# Reading the interface of a minibinder and a bacterial nucleotide kinase

We begin with an 83-residue helical minibinder, modelled with its fourth helix lying against a bacterial nucleotide kinase.

Starting binder: SRLERELRRIYRQVMKRLSQIAGQEEAYREAEAAYESGDPEAMIEAFSQALGAIEASGPMSEKEFDLIDYLADFVDVAKEMAQ

Target kinase: MKKIYLIGGTMGVGKTTTCQLLKKELHNSIFLDGDWCWDANPFQVTEETKTMVLDNICYLLNNYIHCSAYENIIFCWVMHEQSIIDSILNRIDTENCIVKVISLVCDEDVLKKRIERDINEGIRTDRVIERCVERISLYQGLKTIKIDTSNKSAGTIVKEISVM

Predicted complex (target, then binder):
């Protein structure tokens, strides 16, 4: 039975690094980053391009699911809203798959430390901390398995995901 | 001043990202004009409008969230300058 990993999280949580390592750990695996489906010049954000990106993501994921060469399908994107996650889940063929829907999260204190450097350089203001904390709280409300990345190596996180 | 230096650094980050997104030419021009005016209230208005438009569009990508964060930072500093 194939396994599908949908992995979300805020910018800077290490989604791509985690997924690249997970791909190497899992047998017969394939990885799609949702932003690869929007690697365009210029970057254009319209209702049409957003529809196109979701269409292409689901098209590729279904091709991976139906390809007998791959047993483990890995997808990452920000996926900060349940409606985005549901749009993908409703459109891919999961009937004979184990689906793991994961959000990578970290403690407020860890996030504050990562941002503090940018604040000290004058690139960010103190108010960015409140936005980042609010963003993390949105992930807690999602219908996902939360994996705490605080004070863990990418290798440890990958091991947690792989044994789920 | 310290706020003006911070505002200028953030402005450059915002405008770089706005220039990379098609269909935002009017937002780019309005933001540029407001910044060049030196009027914090004009800056707050123009950059808040750009921020609101992107938030209302239903962002999904890291590129969108990166721009949102810089726009919000700009508005925060401009509000401090207006006090």
């Amino acid at each position: 039975m194939k396994k599908i990993y949908l992995i979300g999280g805020t910018m800077g949580v290490g989604k791509t690094t985690t997924c690249q390592l997970l791909k190497k750990e899992l047998h017969n695996s394939i990885f799609l980053d949702g932003d690869w489906c929007w690697d365009a010049n210029p970057f254009q954000v319209t209702e049409e391009t957003k529809t196109m990106v979701l269409d292409n993501i689901c098209y590729l994921l279904n091709n991976y699911i139906h390809c007998s060469a791959y047993e483990n399908i890995i997808f990452c994107w920000v996926m900060h809203e349940q409606s985005i996650i549901d749009s993908i889940l409703n459109r891919i063929d999961t009937e004979n798959c184990i689906v793991k829907v994961i959000s990578l999260v970290c403690d407020e204190d860890v996030l504050k430390k990562r941002i503090e450097r940018d604040i000290n350089e004058g690139i960010r203001t103190d108010r960015v901390i409140e936005r980042c904390v609010e963003r993390i709280s949105l992930y807690q409300g999602l219908k996902t398995i939360k994996i705490d990345t605080s004070n863990k190596s990418a290798g440890t996180i990958v091991k947690e995901i792989s044994v789920m | 001043s310290r706020l003006e230096r911070e505002l200028r650094r953030i402005y450059r980050q915002v405008m770089k990202r706005l220039s990379q997104i098609a269909g935002q030419e009017e937002a780019y021009r309005e933001a540029e004009a407001a910044y060049e005016s030196g009027d914090p209230e004009a800056m707050i208005e123009a950059f808040s409008q750009a921020l609101g438009a992107i938030e209302a569009s239903g962002p999904m990508s890291e590129k969108e969230f990166d721009l949102i964060d810089y726009l919000a930072d700009f508005v925060d500093v401009a509000k401090e300058m207006a006090q």

On that helix, binder E62 pairs with target K15, F65 nestles against target V78 and H80, and D69, D73 and D76 meet a cluster of target arginines. From the binder's loops, M60 reaches a largely hydrophobic patch around target W77, while I21 leans on target F43. All the structures and binding effects we discuss are computed, and confirming them would take experiments.

## I10->F + M60->H

Our first variant, I10->F + M60->H, is predicted to impair binding. Binder M60 originally lies against target K50, L54, W77 and I84, whereas I10 only grazes target I123. Histidine may be too polar and rigid to replace methionine here, but the variant cannot be placed reliably, and either mutation could be responsible.

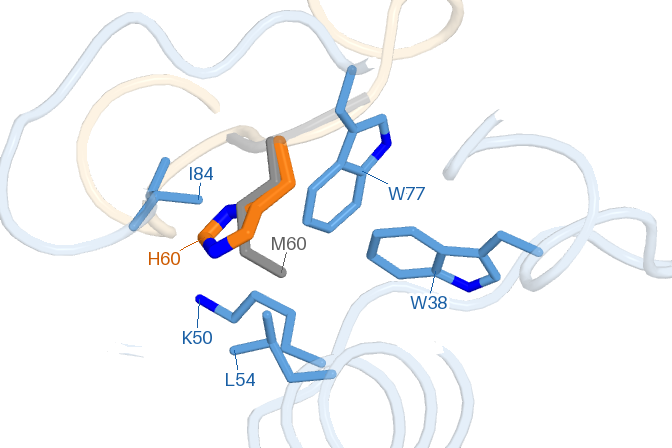
Binder M60->H, with the old side chain gray, the new one orange, and target W38, K50, L54, W77 and I84 blue. Dashes in these pictures mark polar contacts in a single prediction; the discussion ignores those that don't recur across predictions.

## A22->F + D69->A

With A22->F + D69->A, predicted affinity decreases. Binder A22 normally sits against target P42 and Q44, hydrogen-bonding backbone to backbone with F43, and binder D69 forms a salt bridge with target R135. No dependable pose emerges, so crowding and lost charge pairing remain guesses. We keep the starting design.

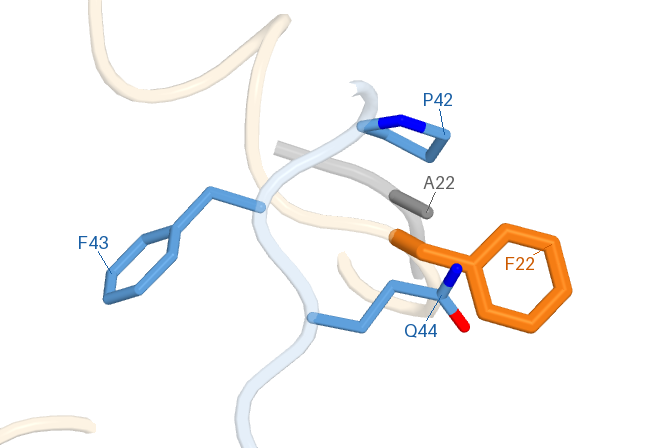
Binder A22->F beside target P42, F43 and Q44.

## R9->A + K63->F

Next, R9->A + K63->F is predicted to improve binding. Binder position 63 touches target F43 before and after, but an aromatic ring plausibly makes a better partner than lysine. Binder R9 only brushes the target near G122, as does alanine. Elsewhere, binder Y70 gains a hydrogen bond to the backbone of target I123. We cannot divide the credit, and both mutations go forward.

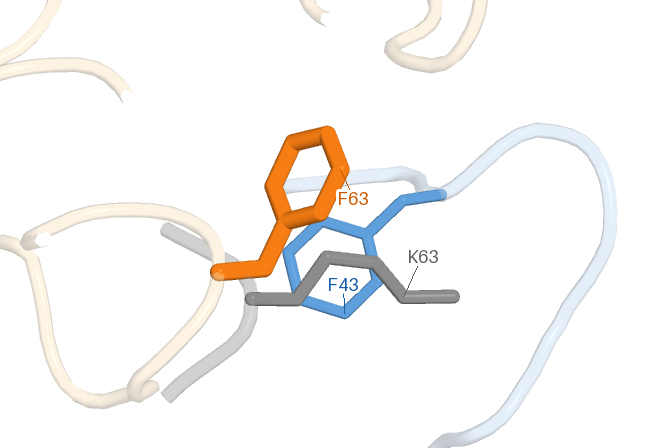
Binder K63->F next to target F43.

## F63->G + E64->D

Predicted affinity decreases sharply with F63->G + E64->D. In the best design so far, both binder residues rest on target F43, and E64 also reaches target V45. Glycine removes the ring and tends to loosen helices, while aspartate keeps the charge but shortens the reach. Either could matter, though there is no trustworthy pose to inspect.

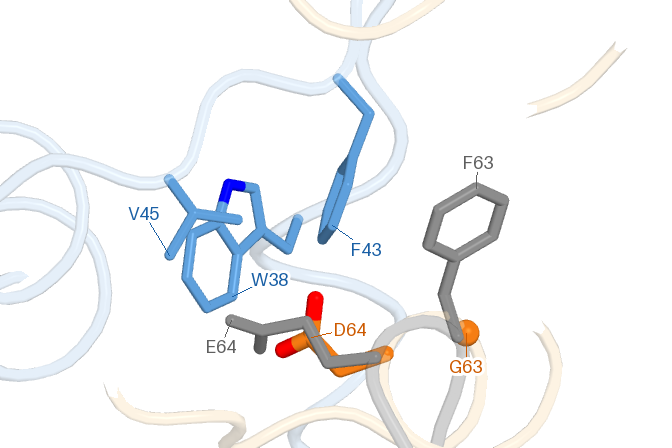
Binder F63->G + E64->D with target W38, F43 and V45.

## F63->Y + F65->E

The pair F63->Y + F65->E is predicted to impair binding severely. Tyrosine preserves the ring that faces target F43, but glutamate puts a charge where binder F65 lies against target V78, H80 and R135. Losing that aromatic surface seems the likelier cause, although the mutations come together and the variant's placement is uncertain.

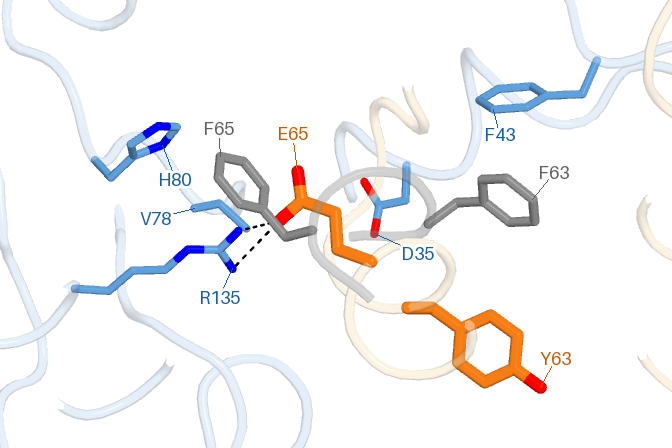
Binder F63->Y + F65->E among target D35, F43, V78, H80 and R135.

## I21->F + S57->L

Now take I21->F + S57->L: predicted affinity increases. Binder F21 keeps isoleucine's contact with target F43 and extends to V45. Binder L57 also reaches target V45, while preserving its backbone hydrogen bond to target K50. The larger nonpolar side chains probably cover this hydrophobic loop more fully, even though binder M60 loses touch with target L54. This becomes the best design so far.

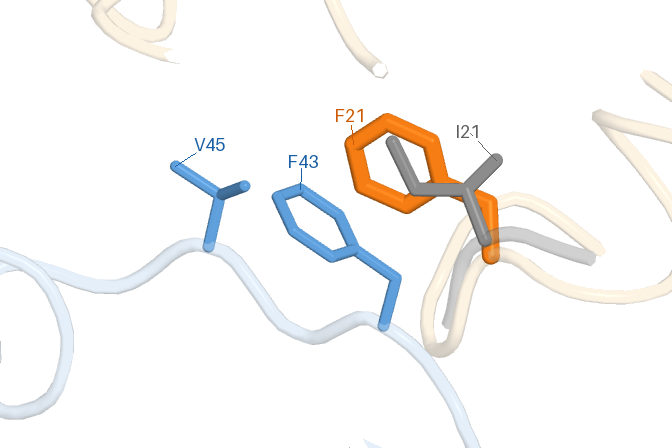
Binder I21->F alongside target F43 and V45.

## A9->M + I10->L

On the first helix, A9->M + I10->L is predicted to improve binding. The old residues hardly reach the kinase. Now binder M9 lies against target I123 and R124, and L10 against target T125, which binder E6 also comes to touch. Methionine's length and leucine's shape may help seat the helix on this loop. We carry both mutations forward.

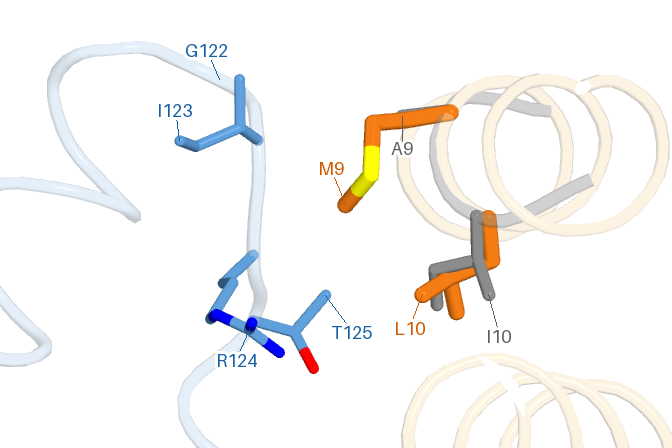
Binder A9->M + I10->L by target G122, I123, R124 and T125.

## S61->N + D69->A

For S61->N + D69->A, we see a large decrease in predicted affinity. Binder N61 retains serine's contact with target W38, adds F43 and hydrogen-bonds to D35. But binder A69 gives up aspartate's salt bridges to target R131 and R135, and the first helix loses some packing. Those losses may outweigh the new hydrogen bond, or asparagine may itself fit poorly.

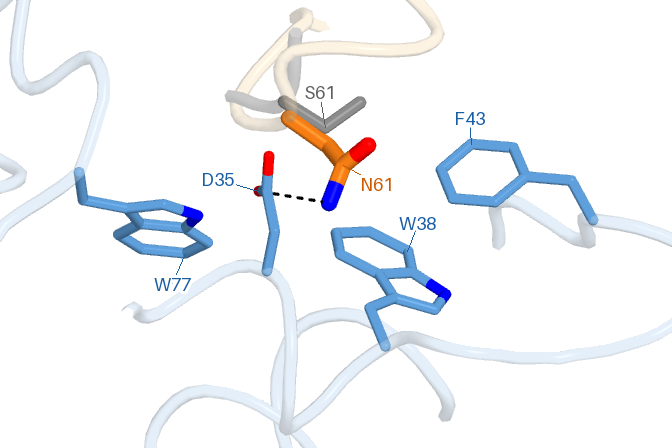
Binder S61->N amid target D35, W38, F43 and W77.

## E6->Y + F21->M

The variant E6->Y + F21->M is predicted to impair binding. Binder E6 touches target T125 and pairs with R127; tyrosine instead meets target I123. Binder M21 keeps target F43 but lets go of V45. The pose also shifts, and binder M9 and L10 lose their packing, so the cost may be spread across the interface.

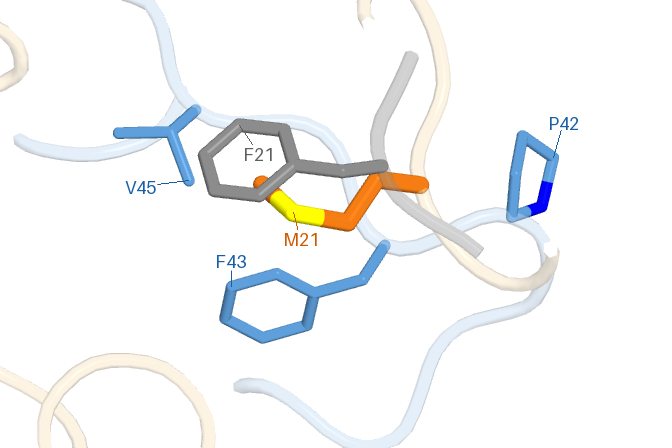
Binder F21->M near target P42, F43 and V45.

## L3->W + V77->D

Introduce L3->W + V77->D, and predicted affinity decreases greatly. Binder L3 skims target R127, while tryptophan finds no consistent partner. Binder D77 turns valine's packing against that arginine into a salt bridge, but binder E6 loses its own bridge to it. Perhaps the acids compete, or the mutations disturb the binder's helices; the contacts alone do not explain so large a drop.

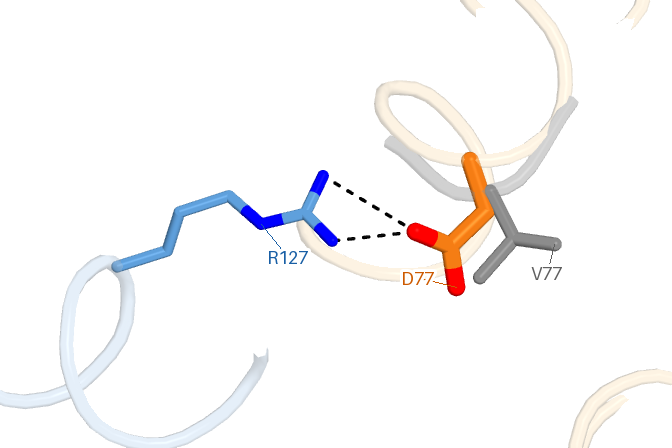
Binder V77->D at target R127, with the old binder superimposed on the new pose.

## F63->M + F65->A

Together, F63->M + F65->A are predicted to impair binding substantially. Binder M63 still touches target F43, but A65 has no lasting contact where phenylalanine covers target V78, H80 and R135. This again suggests that the ring at 65 matters, although both variants that remove it also alter position 63.

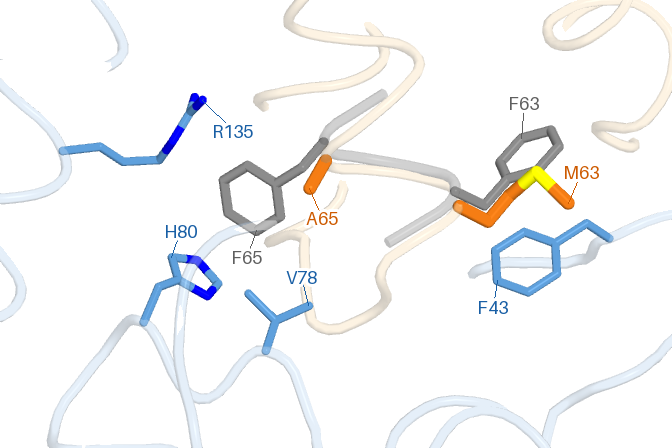
Binder F63->M + F65->A with target F43, V78, H80 and R135.

## F63->K + V77->L

Predicted affinity decreases with F63->K + V77->L. Binder position 63 returns to lysine and stays against target F43, while leucine at 77 loses valine's contact with target R127. The result fits a preference for phenylalanine at 63, but the lost packing at 77 could contribute too.

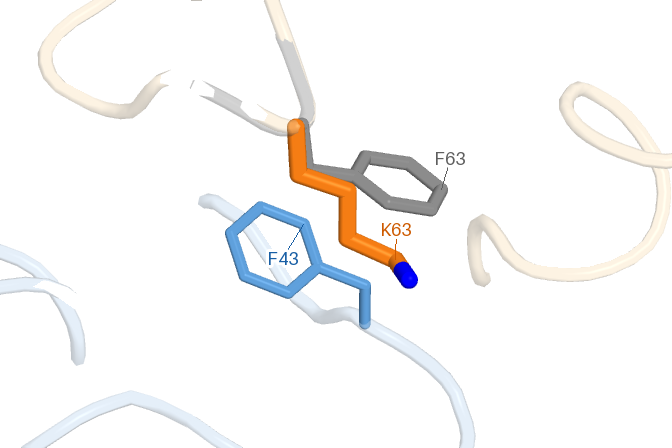
Binder F63->K facing target F43.

## S61->Q + D69->Y

S61->Q + D69->Y is predicted to impair binding markedly. Both new side chains touch more of the kinase: binder Q61 adds target D35 and F43, and Y69 spreads over target M11, V128, R131, C132 and R135. Yet the salt bridges from position 69 disappear, as does binder E62's backbone hydrogen bond to target D35. Broader contact apparently cannot replace these polar interactions.

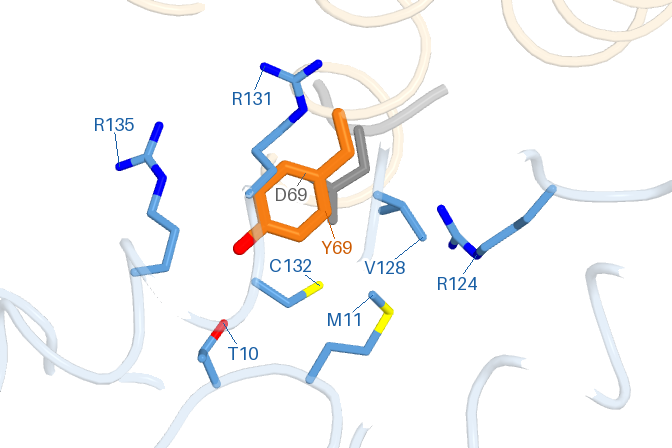
Binder D69->Y among target M11, V128, R131, C132 and R135.

## E6->A + A22->R

With E6->A + A22->R, predicted affinity goes down. Binder R22 preserves alanine's contacts with target P42, F43 and Q44. Binder A6 touches target I123 but cannot pair with R127 as glutamate does, and binder M9 and L10 lose their hold. That points tentatively to the first helix as the source of the cost.

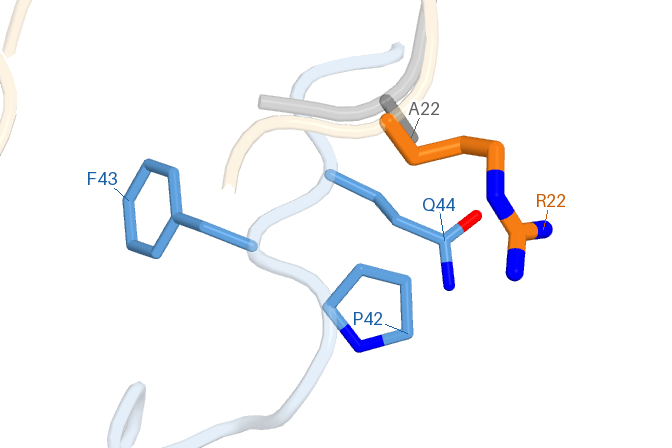
Binder A22->R against target P42, F43 and Q44.

## M9->S + L10->E

The mutations M9->S + L10->E are predicted to impair binding. Neither new residue maintains contact with the kinase, whereas their predecessors cover target I123, R124 and T125. Binder E6 also loses its salt bridge to target R127. A small polar residue beside a charged one seems a poor substitute for nonpolar packing here.

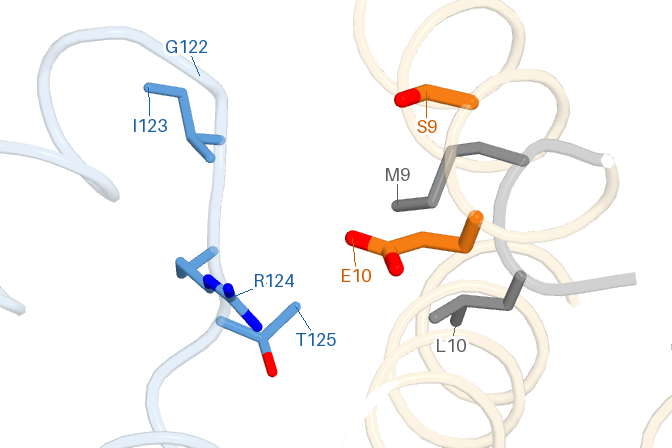
Binder M9->S + L10->E beside target G122, I123, R124 and T125.

## R2->Y + S61->H

For R2->Y + S61->H, predicted affinity decreases. Binder position 2 has no stable contact in either form. At 61, histidine keeps serine's contact with target W38, hydrogen-bonds to its backbone, and adds target D35 and F43. Meanwhile binder E62 loses target V78, and binder L10 loses target T125. Extra bulk at 61 may unsettle other contacts, though an indirect effect of Y2 is possible.

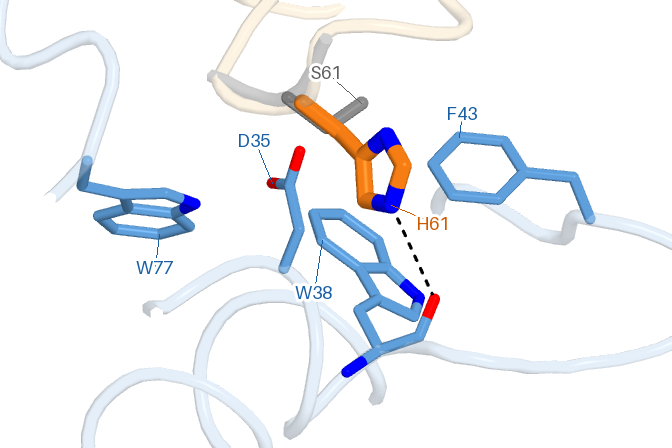
Binder S61->H surrounded by target D35, W38, F43 and W77.

## What this kinase wants from a binder

The best design overall carries R9->M + I10->L + I21->F + S57->L + K63->F relative to the start. Its predicted binding is far better, and its interface is modelled with confidence.

Final binder: SRLERELRMLYRQVMKRLSQFAGQEEAYREAEAAYESGDPEAMIEAFSQALGAIEALGPMSEFEFDLIDYLADFVDVAKEMAQ

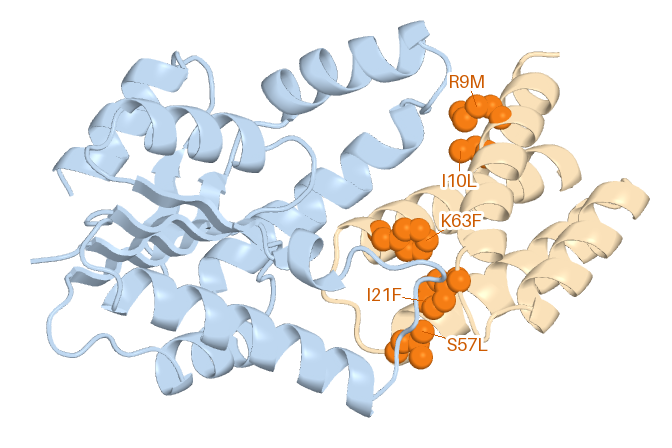
The final complex, with the target pale blue, the binder pale orange, and side chains that differ from the start as orange spheres.

So what do the predictions favor? Because the mutations come in pairs, our preferences for single positions are inferences. First comes nonpolar coverage: binder F21, L57 and F63 around target F43 and V45, binder M60 against target W77 and I84, and binder F65 against target V78 and H80. On the first helix, M9 and L10 supply the nonpolar reach to target I123 through T125.

They also favor well-placed acids: binder D69 against target R131 and R135, and binder E6 against target R127. Binder E62, D66, D73, D76 and E80 form further salt bridges, though no variant tests them. Binder Q20 and A22 hold target F43 through backbone hydrogen bonds.

Finally, the predictions argue against stripping the rings from binder positions 63 and 65, neutralizing 6 or 69, or making 9 and 10 polar. They favor keeping serine at 61, alanine at 22 and valine at 77. Every variant with a larger residue at 61 or an acid at 77 gains a local interaction yet loses predicted affinity, so judge each new contact together with what happens across the rest of the interface.